# Sequence replacements in a 67-residue minibinder against the ribosomal silencing factor RsfS from Clostridia

Target, Clostridia RsfS (possibly one domain of it): MQEKELALQATQILYDHRAQDILGLRVAHLTVVTDYLVIASGTNALHVRALQEYLEEELEKKGVVRRRVEGEASGRWVVLDYGSVIVHLFHPEERAYYRLERLWDDGQNRLELPFNEDELVRERV
Starting binder: SVVEEGVEAIYRVYLRKVARVARETGDPATLARVRREVAGLPPRLRRMYRAIAREEALARGEPPADQ

All structures and outcomes described here come from computation; no experiment has yet checked any of them.

1. The first round makes four replacements in the binder: p.Gly6Arg, p.Lys17Leu and p.Val18Tyr in helix 1, and p.Arg44Gln in helix 2. Together they yield a binder that is predicted to grip the target more firmly than the starting design, so all four carry forward. Gly6 only grazes target Tyr97 and Tyr98, whereas Arg6 lies against both and its side chain hydrogen-bonds to the backbone of Tyr98. Lys17 gives up salt bridges with target Glu70 and Asp81, but Leu17 keeps the contact with Val33 and Ile86, two greasy residues that plausibly suit it. Tyr18 adds a hydrogen bond to Thr31 and reaches Val32 as well as Val33. Residue 44 has no steady target contact in either form. The round does not separate the four contributions.

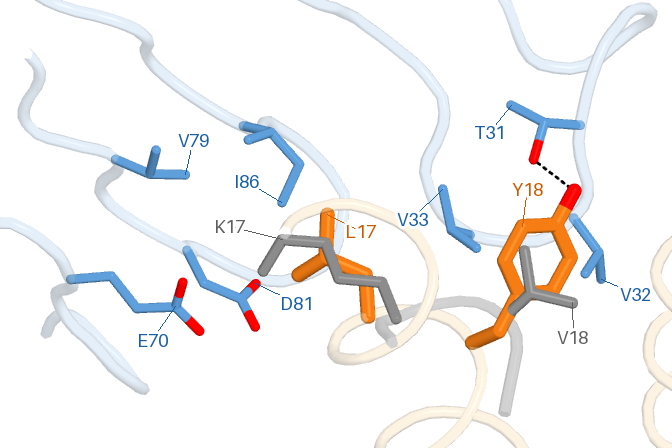
Close-up of p.Lys17Leu and p.Val18Tyr, with target residues Thr31, Val32, Val33, Glu70, Val79, Asp81 and Ile86; the old side chains are gray, the new ones orange and the target blue. Here and below, any dashes link polar atoms that lie close in one sampled model; some don't hold up in repeat predictions, and the text doesn't count them.

2. The second round combines p.Arg6Leu and p.Leu17Lys in helix 1, p.Asp27Ser in the loop between the helices, and p.Gln44Glu in helix 2. In this variant, recognition of the target is predicted to be much poorer than in the incumbent, which stays. Leu6 loses the two tyrosines and the backbone hydrogen bond, and now only brushes Gly71, Ser74, Arg76 and Trp77. Lys17 regains a salt bridge with Asp81 and still lies against Val33 and Ile86, so the restored charge does not rescue the combination. The whole binder also shifts on the target, perhaps because Leu6 cannot replace arginine's polar anchor. Residues 27 and 44 touch nothing steadily before or after.

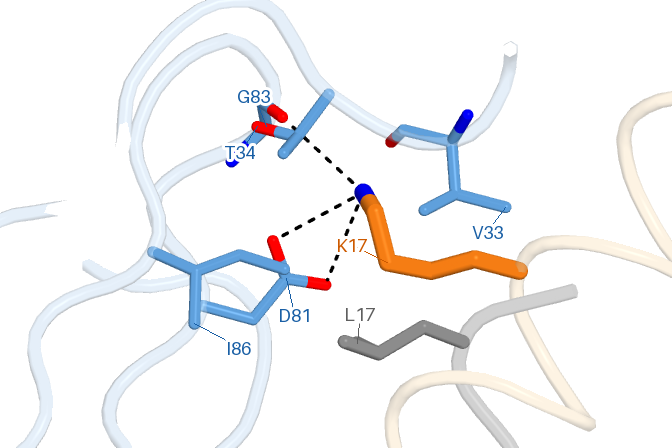
Close-up of p.Leu17Lys, with target residues Val33, Thr34, Asp81, Gly83 and Ile86.

3. The third round brings p.Val13Ile in helix 1 with p.Glu37Gln and p.Met48His in helix 2. The variant's predicted affinity for the target drops sharply, and the incumbent stays. In the incumbent, Val13 rests on Trp77 and Val79, while Glu37 hydrogen-bonds to Thr31 and to the backbone of Val32; Met48 has no steady contact. The model finds no reliable placement for the variant, so its new contacts cannot be read. Glutamine's lack of negative charge may weaken the polar contacts at 37, but the round does not isolate it.

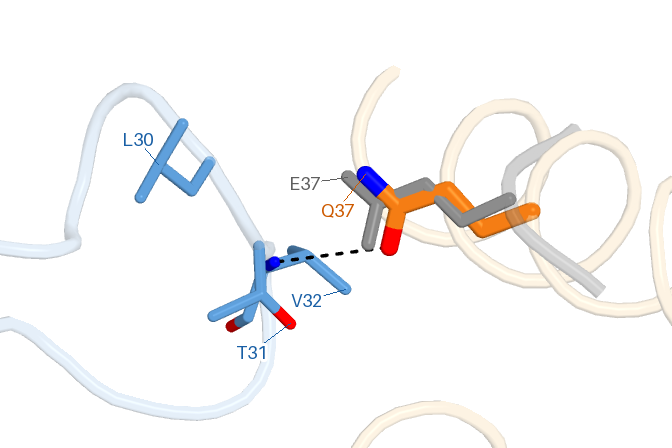
Close-up of p.Glu37Gln, with target residues Leu30, Thr31 and Val32.

4. The fourth round contains p.Ile10Thr and p.Tyr18His in helix 1, with p.Ala39Arg and p.Leu58Ala in helix 2. Predicted binding is far down against the incumbent, which is retained. Ile10 sits among Trp77, Tyr98, Leu100 and Leu103; Thr10 keeps the first three but loses Leu103. His18 keeps Val33 but loses Val32 and the hydrogen bond to Thr31. Residues 39 and 58 have no steady contact in either design. A likely factor is that threonine, smaller and more polar than isoleucine, fits a greasy pocket less well.

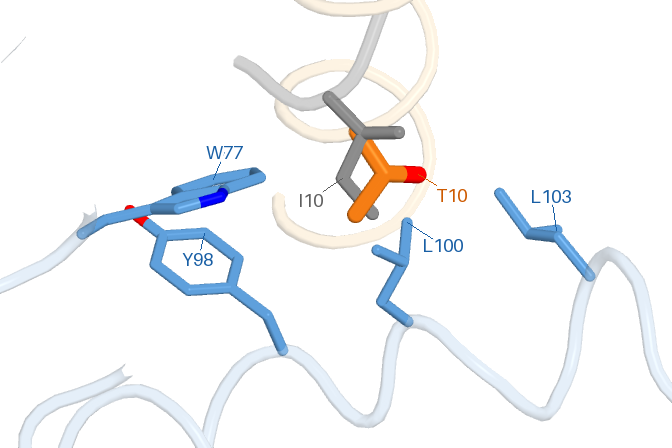
Close-up of p.Ile10Thr, with target residues Trp77, Tyr98, Leu100 and Leu103.

5. The fifth round makes p.Leu17Gln, p.Arg20Glu and p.Glu24Asp in helix 1 and p.Arg33Leu in helix 2. The complex between the target and this variant is predicted to be far less tight than the incumbent's, and nothing carries forward. Before the change, Leu17 lies against Val33, Asp81 and Ile86, Arg20 pairs with Asp81, Glu24 pairs with Arg67, and Arg33 covers Val32. No trustworthy pose emerges afterwards. Glu20 would set a negative charge near Asp81, where repulsion is a plausible part of the loss.

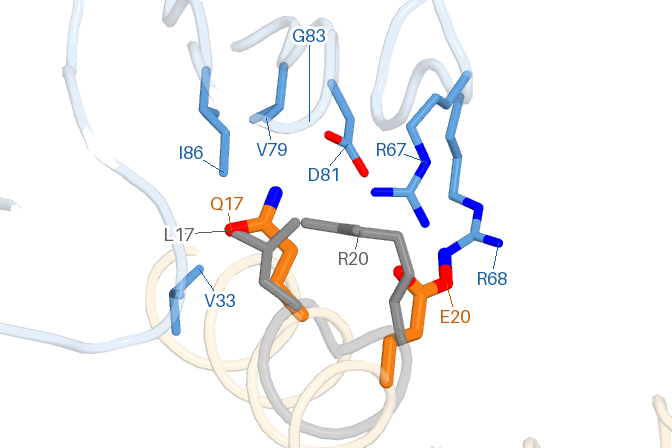
Close-up of p.Arg20Glu and p.Leu17Gln, with target residues Val33, Arg67, Arg68, Val79, Asp81, Gly83 and Ile86.

6. The sixth round joins p.Ile10Phe in helix 1 to p.Val34Thr and p.Glu56Asp in helix 2. It yields a binder predicted to grip the target much less firmly than the incumbent, which remains. Ile10 has its four greasy or aromatic neighbors, Val34 rests on Val32, and Glu56 forms a salt bridge with Arg68. The variant's position on the target is too uncertain to interpret. Phenylalanine is greasy too, so its bulk, rather than its polarity, is the more likely problem at 10.

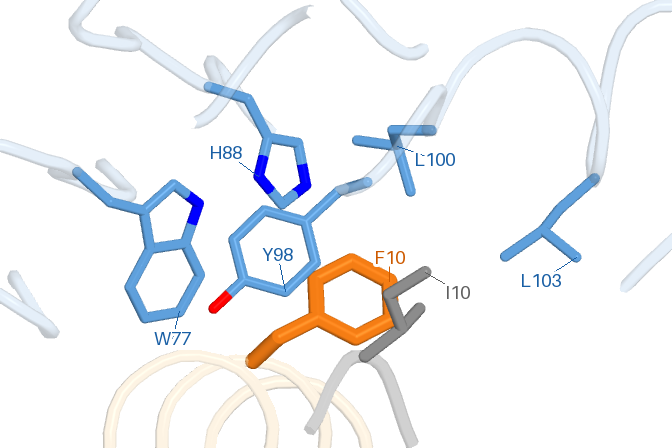
Close-up of p.Ile10Phe, with target residues Trp77, His88, Tyr98, Leu100 and Leu103.

7. The seventh round again pairs p.Val13Ile with p.Glu37Gln and adds p.Glu24Ile in helix 1. In this variant, recognition of the target is predicted to be much poorer than in the incumbent, which stays. Glu24 forms a salt bridge with Arg67, which an uncharged isoleucine cannot do. The hydrogen bonds of Glu37 are again at stake. The model is unsure where the variant sits, and the three effects remain entangled.

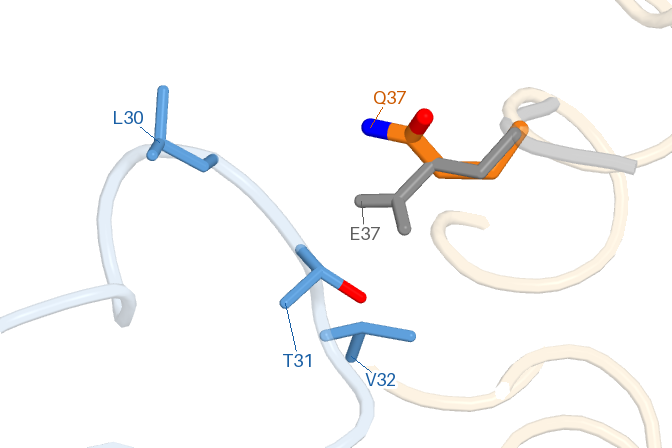
Close-up of p.Glu37Gln, the variant laid onto the earlier design's pose, with target residues Leu30, Thr31 and Val32.

8. The eighth round replaces charged residues only: p.Arg20Tyr and p.Glu24Ser in helix 1, p.Arg33Lys and p.Glu56Gln in helix 2. The variant's predicted affinity for the target falls by a large margin, and the incumbent holds. Tyr20 lies against Arg67 but loses the salt bridge with Asp81. Ser24 and Lys33 make no steady contact, and Gln56 merely grazes Arg68 where Glu56 had paired with it. The loss of three salt bridges offers a reasonable explanation.

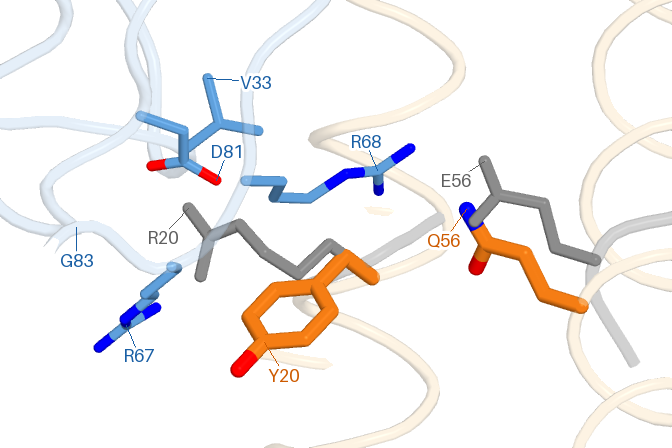
Close-up of p.Arg20Tyr and p.Glu56Gln, with target residues Val33, Arg67, Arg68, Asp81 and Gly83.

9. The ninth round introduces p.Leu17Trp and p.Arg20Val in helix 1 and p.Arg33Trp in helix 2. Predicted binding is far down against the incumbent, which is kept. Leu17 contacts Val33, Asp81 and Ile86, Arg20 pairs with Asp81, and Arg33 lies over Val32. The new contacts cannot be modelled with confidence. Valine cannot replace arginine's charge beside Asp81, and tryptophan may be too large at 17.

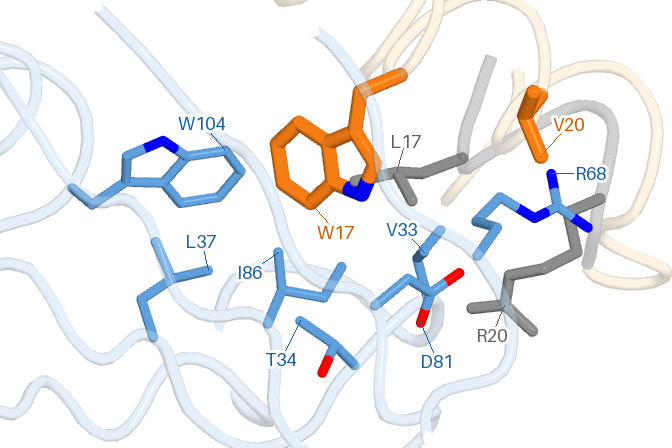
Close-up of p.Leu17Trp and p.Arg20Val, with target residues Val33, Thr34, Leu37, Arg68, Asp81, Ile86 and Trp104.

10. The tenth round makes p.Val13Ile and p.Arg23Ala in helix 1 and p.Pro43Glu in helix 2. The complex between the target and this variant is predicted to be far tighter than the incumbent's, and all three replacements carry forward. Ile13 keeps the same partners as Val13, Trp77 and Val79, while residues 23 and 43 have no steady contact before or after. Elsewhere, Val2 now rests on Tyr97, Glu5 hydrogen-bonds to it, and Arg6 bonds to the backbone of Tyr97 instead of Tyr98. Against that, Leu17 loses Val33 and Glu56 loses Arg68. These modest shifts do not fully explain so large a gain.

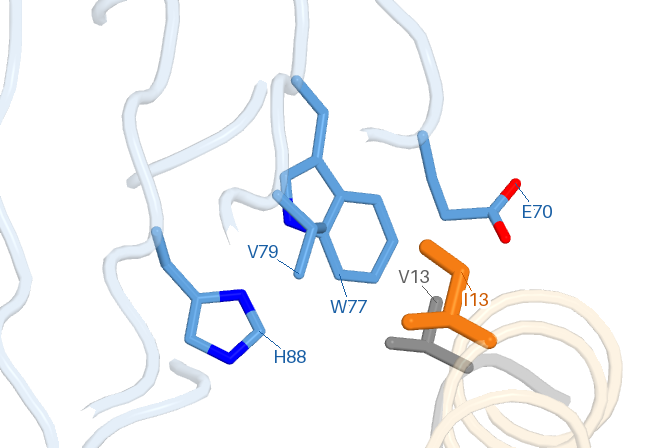
Close-up of p.Val13Ile, with target residues Glu70, Trp77, Val79 and His88.

11. The eleventh round brings p.Glu5Phe and p.Ile10Trp in helix 1 with p.Gln44Tyr and p.Glu55Tyr in helix 2. It yields a binder predicted to grip the target far less firmly than the new incumbent, which stays. Phe5 loses the hydrogen bond to Tyr97. Trp10 keeps Trp77 and gains Leu103, but leaves Tyr98 and Leu100. Gln44 had rested on Leu103, and Tyr44 does not; Tyr55 exchanges a salt bridge with Arg102 for contact with Tyr97. Leu41 and Leu45 also lose Leu103, perhaps displaced by the added aromatic bulk.

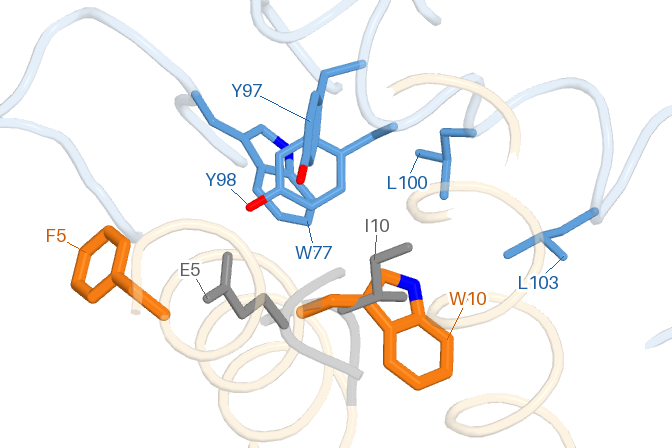
Close-up of p.Ile10Trp and p.Glu5Phe, with target residues Trp77, Tyr97, Tyr98, Leu100 and Leu103.

12. The twelfth round contains p.Arg20Ala in helix 1 and p.Arg33Lys, p.Glu37Ala and p.Tyr49Phe in helix 2. In this variant, recognition of the target is predicted to be poorer than in the incumbent, which remains. Arg20 pairs with Asp81 and hydrogen-bonds to the backbone of Val33 and Gly83; Ala20 only skims Arg68. Ala37 loses every contact of Glu37, and Phe49 stays against Tyr98 without the hydrogen bond to its backbone. Lys33 still covers Val32. The missing polar contacts probably account for much of the decline.

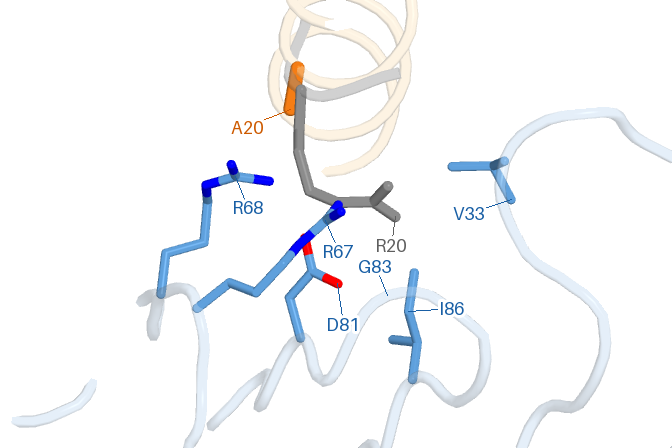
Close-up of p.Arg20Ala, with target residues Val33, Arg67, Arg68, Asp81, Gly83 and Ile86.

13. The thirteenth round makes three replacements in helix 1: p.Glu5Asp, p.Ile13Val and p.Tyr14Gln. The variant's predicted affinity for the target decreases greatly, and the incumbent stays. Glu5 bonds to Tyr97, Ile13 rests on Trp77 and Val79, and Tyr14 lies against Val33, His88 and Trp104 while hydrogen-bonding to the latter two. The variant has no dependable pose. Glutamine lacks the aromatic ring of tyrosine, a plausible cost here.

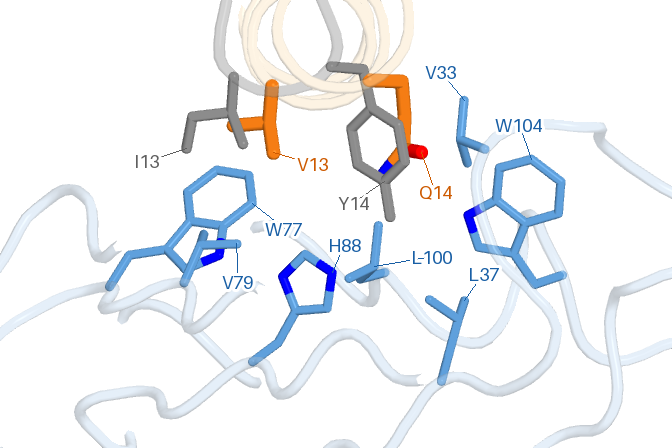
Close-up of p.Tyr14Gln and p.Ile13Val, with target residues Val33, Leu37, Trp77, Val79, His88, Leu100 and Trp104.

14. The fourteenth round combines p.Leu17Tyr, p.Tyr18His and p.Glu24Ala in helix 1 with p.Ile52Val in helix 2. Predicted binding is far down against the incumbent, which is retained. Tyr17 actually touches more of the target, adding Val33 and Val79 to Asp81 and Ile86. His18 again loses Thr31 and Val32, Ala24 loses the salt bridge with Arg67, and Tyr14 lets go of His88. Val52 keeps Arg99 and Arg102. The added contacts at 17 evidently do not offset the losses around it.

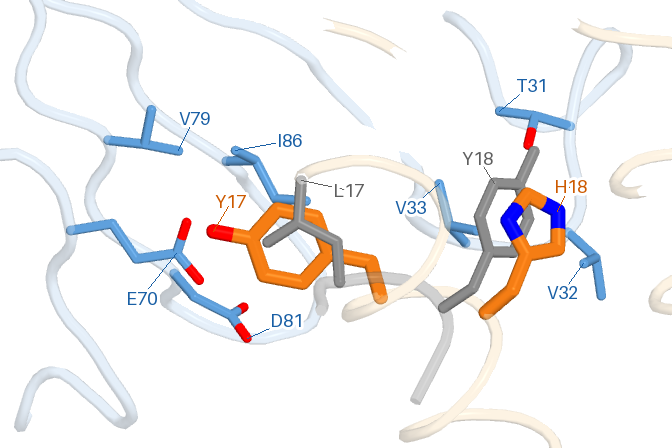
Close-up of p.Leu17Tyr and p.Tyr18His, with target residues Thr31, Val32, Val33, Glu70, Val79, Asp81 and Ile86.

15. The fifteenth round joins p.Ala9Met and p.Tyr14Leu in helix 1 to p.Arg33Glu and p.Glu55Phe in helix 2. The complex between the target and this variant is predicted to be far looser than the incumbent's, which stays. All four positions lose their steady contacts: Ala9 with Tyr98, Tyr14 with Val33, His88 and Trp104, Arg33 with Val32, and Glu55 with Arg102. The binder also moves on the target. Leucine cannot make tyrosine's hydrogen bonds, which may contribute.

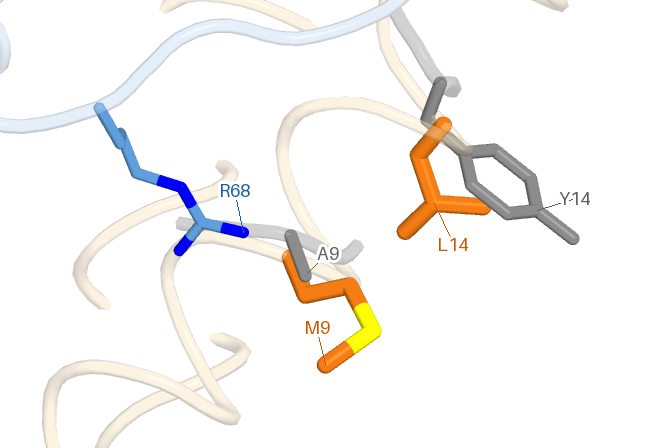
Close-up of p.Tyr14Leu and p.Ala9Met, the old binder laid onto the new pose, with target residue Arg68.

16. The sixteenth round contains p.Tyr14Asp, p.Arg16Lys and p.Arg20Ala in helix 1 and p.Glu37Ile in helix 2. It yields a binder predicted to grip the target much less firmly than the incumbent, which is kept. Besides the contacts of Tyr14, Arg20 and Glu37 already described, Arg16 forms a salt bridge with Glu70. The model cannot settle the variant's position. Lysine keeps the positive charge at 16, so the other three replacements look the likelier causes.

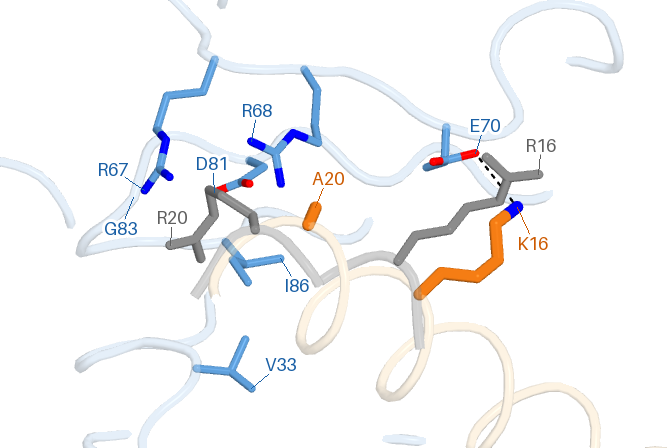
Close-up of p.Arg20Ala and p.Arg16Lys, with target residues Val33, Arg67, Arg68, Glu70, Asp81, Gly83 and Ile86.

The best design overall is the one from round 10, predicted to bind far better than the starting design. It carries p.Gly6Arg, p.Val13Ile, p.Lys17Leu, p.Val18Tyr, p.Arg23Ala, p.Pro43Glu and p.Arg44Gln.

Final binder: SVVEERVEAIYRIYLRLYARVAAETGDPATLARVRREVAGLPEQLRRMYRAIAREEALARGEPPADQ

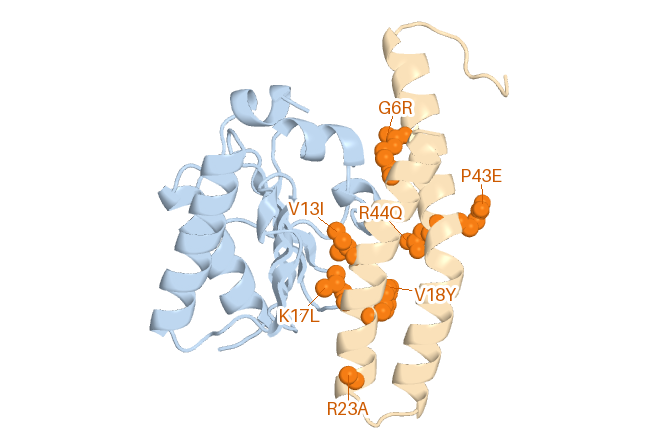
The whole final complex, with the target pale blue, the binder pale orange, and the side chains that differ from the start shown as orange spheres.

What this target wants, as far as the predictions go, is a greasy strip on helix 1 framed by well-placed charges. At binder position 10 they favor isoleucine against Trp77, Tyr98 and Leu100; threonine, phenylalanine and tryptophan all appear in losing combinations. Position 13 suits a branched greasy residue; isoleucine belongs to the best design, though it also occurs in two losing rounds, both with p.Glu37Gln. Leucine is favored at 17 over lysine, glutamine, tryptophan and tyrosine, and tyrosine at 14 and 18, where it combines ring contact with hydrogen bonding.

The charges should match the target's. Arg16 and Arg20 face Glu70 and Asp81, while Glu24, Glu55 and Glu56 face target arginines. Every replacement tried at 20, 24, 55 or 56 falls in a losing round. Glu37, holding Thr31 and the backbone of Val32, loses in all five forms of company in which it is replaced, by glutamine, alanine or isoleucine. Arg6 and Tyr49 add hydrogen bonds to the backbone around Tyr97 and Tyr98.

The predictions therefore advise against neutralizing or reversing these charges, placing polar or oversized side chains in the greasy strip, and removing the tyrosines. Most of these replacements are tested only in groups, so the individual contributions remain uncertain.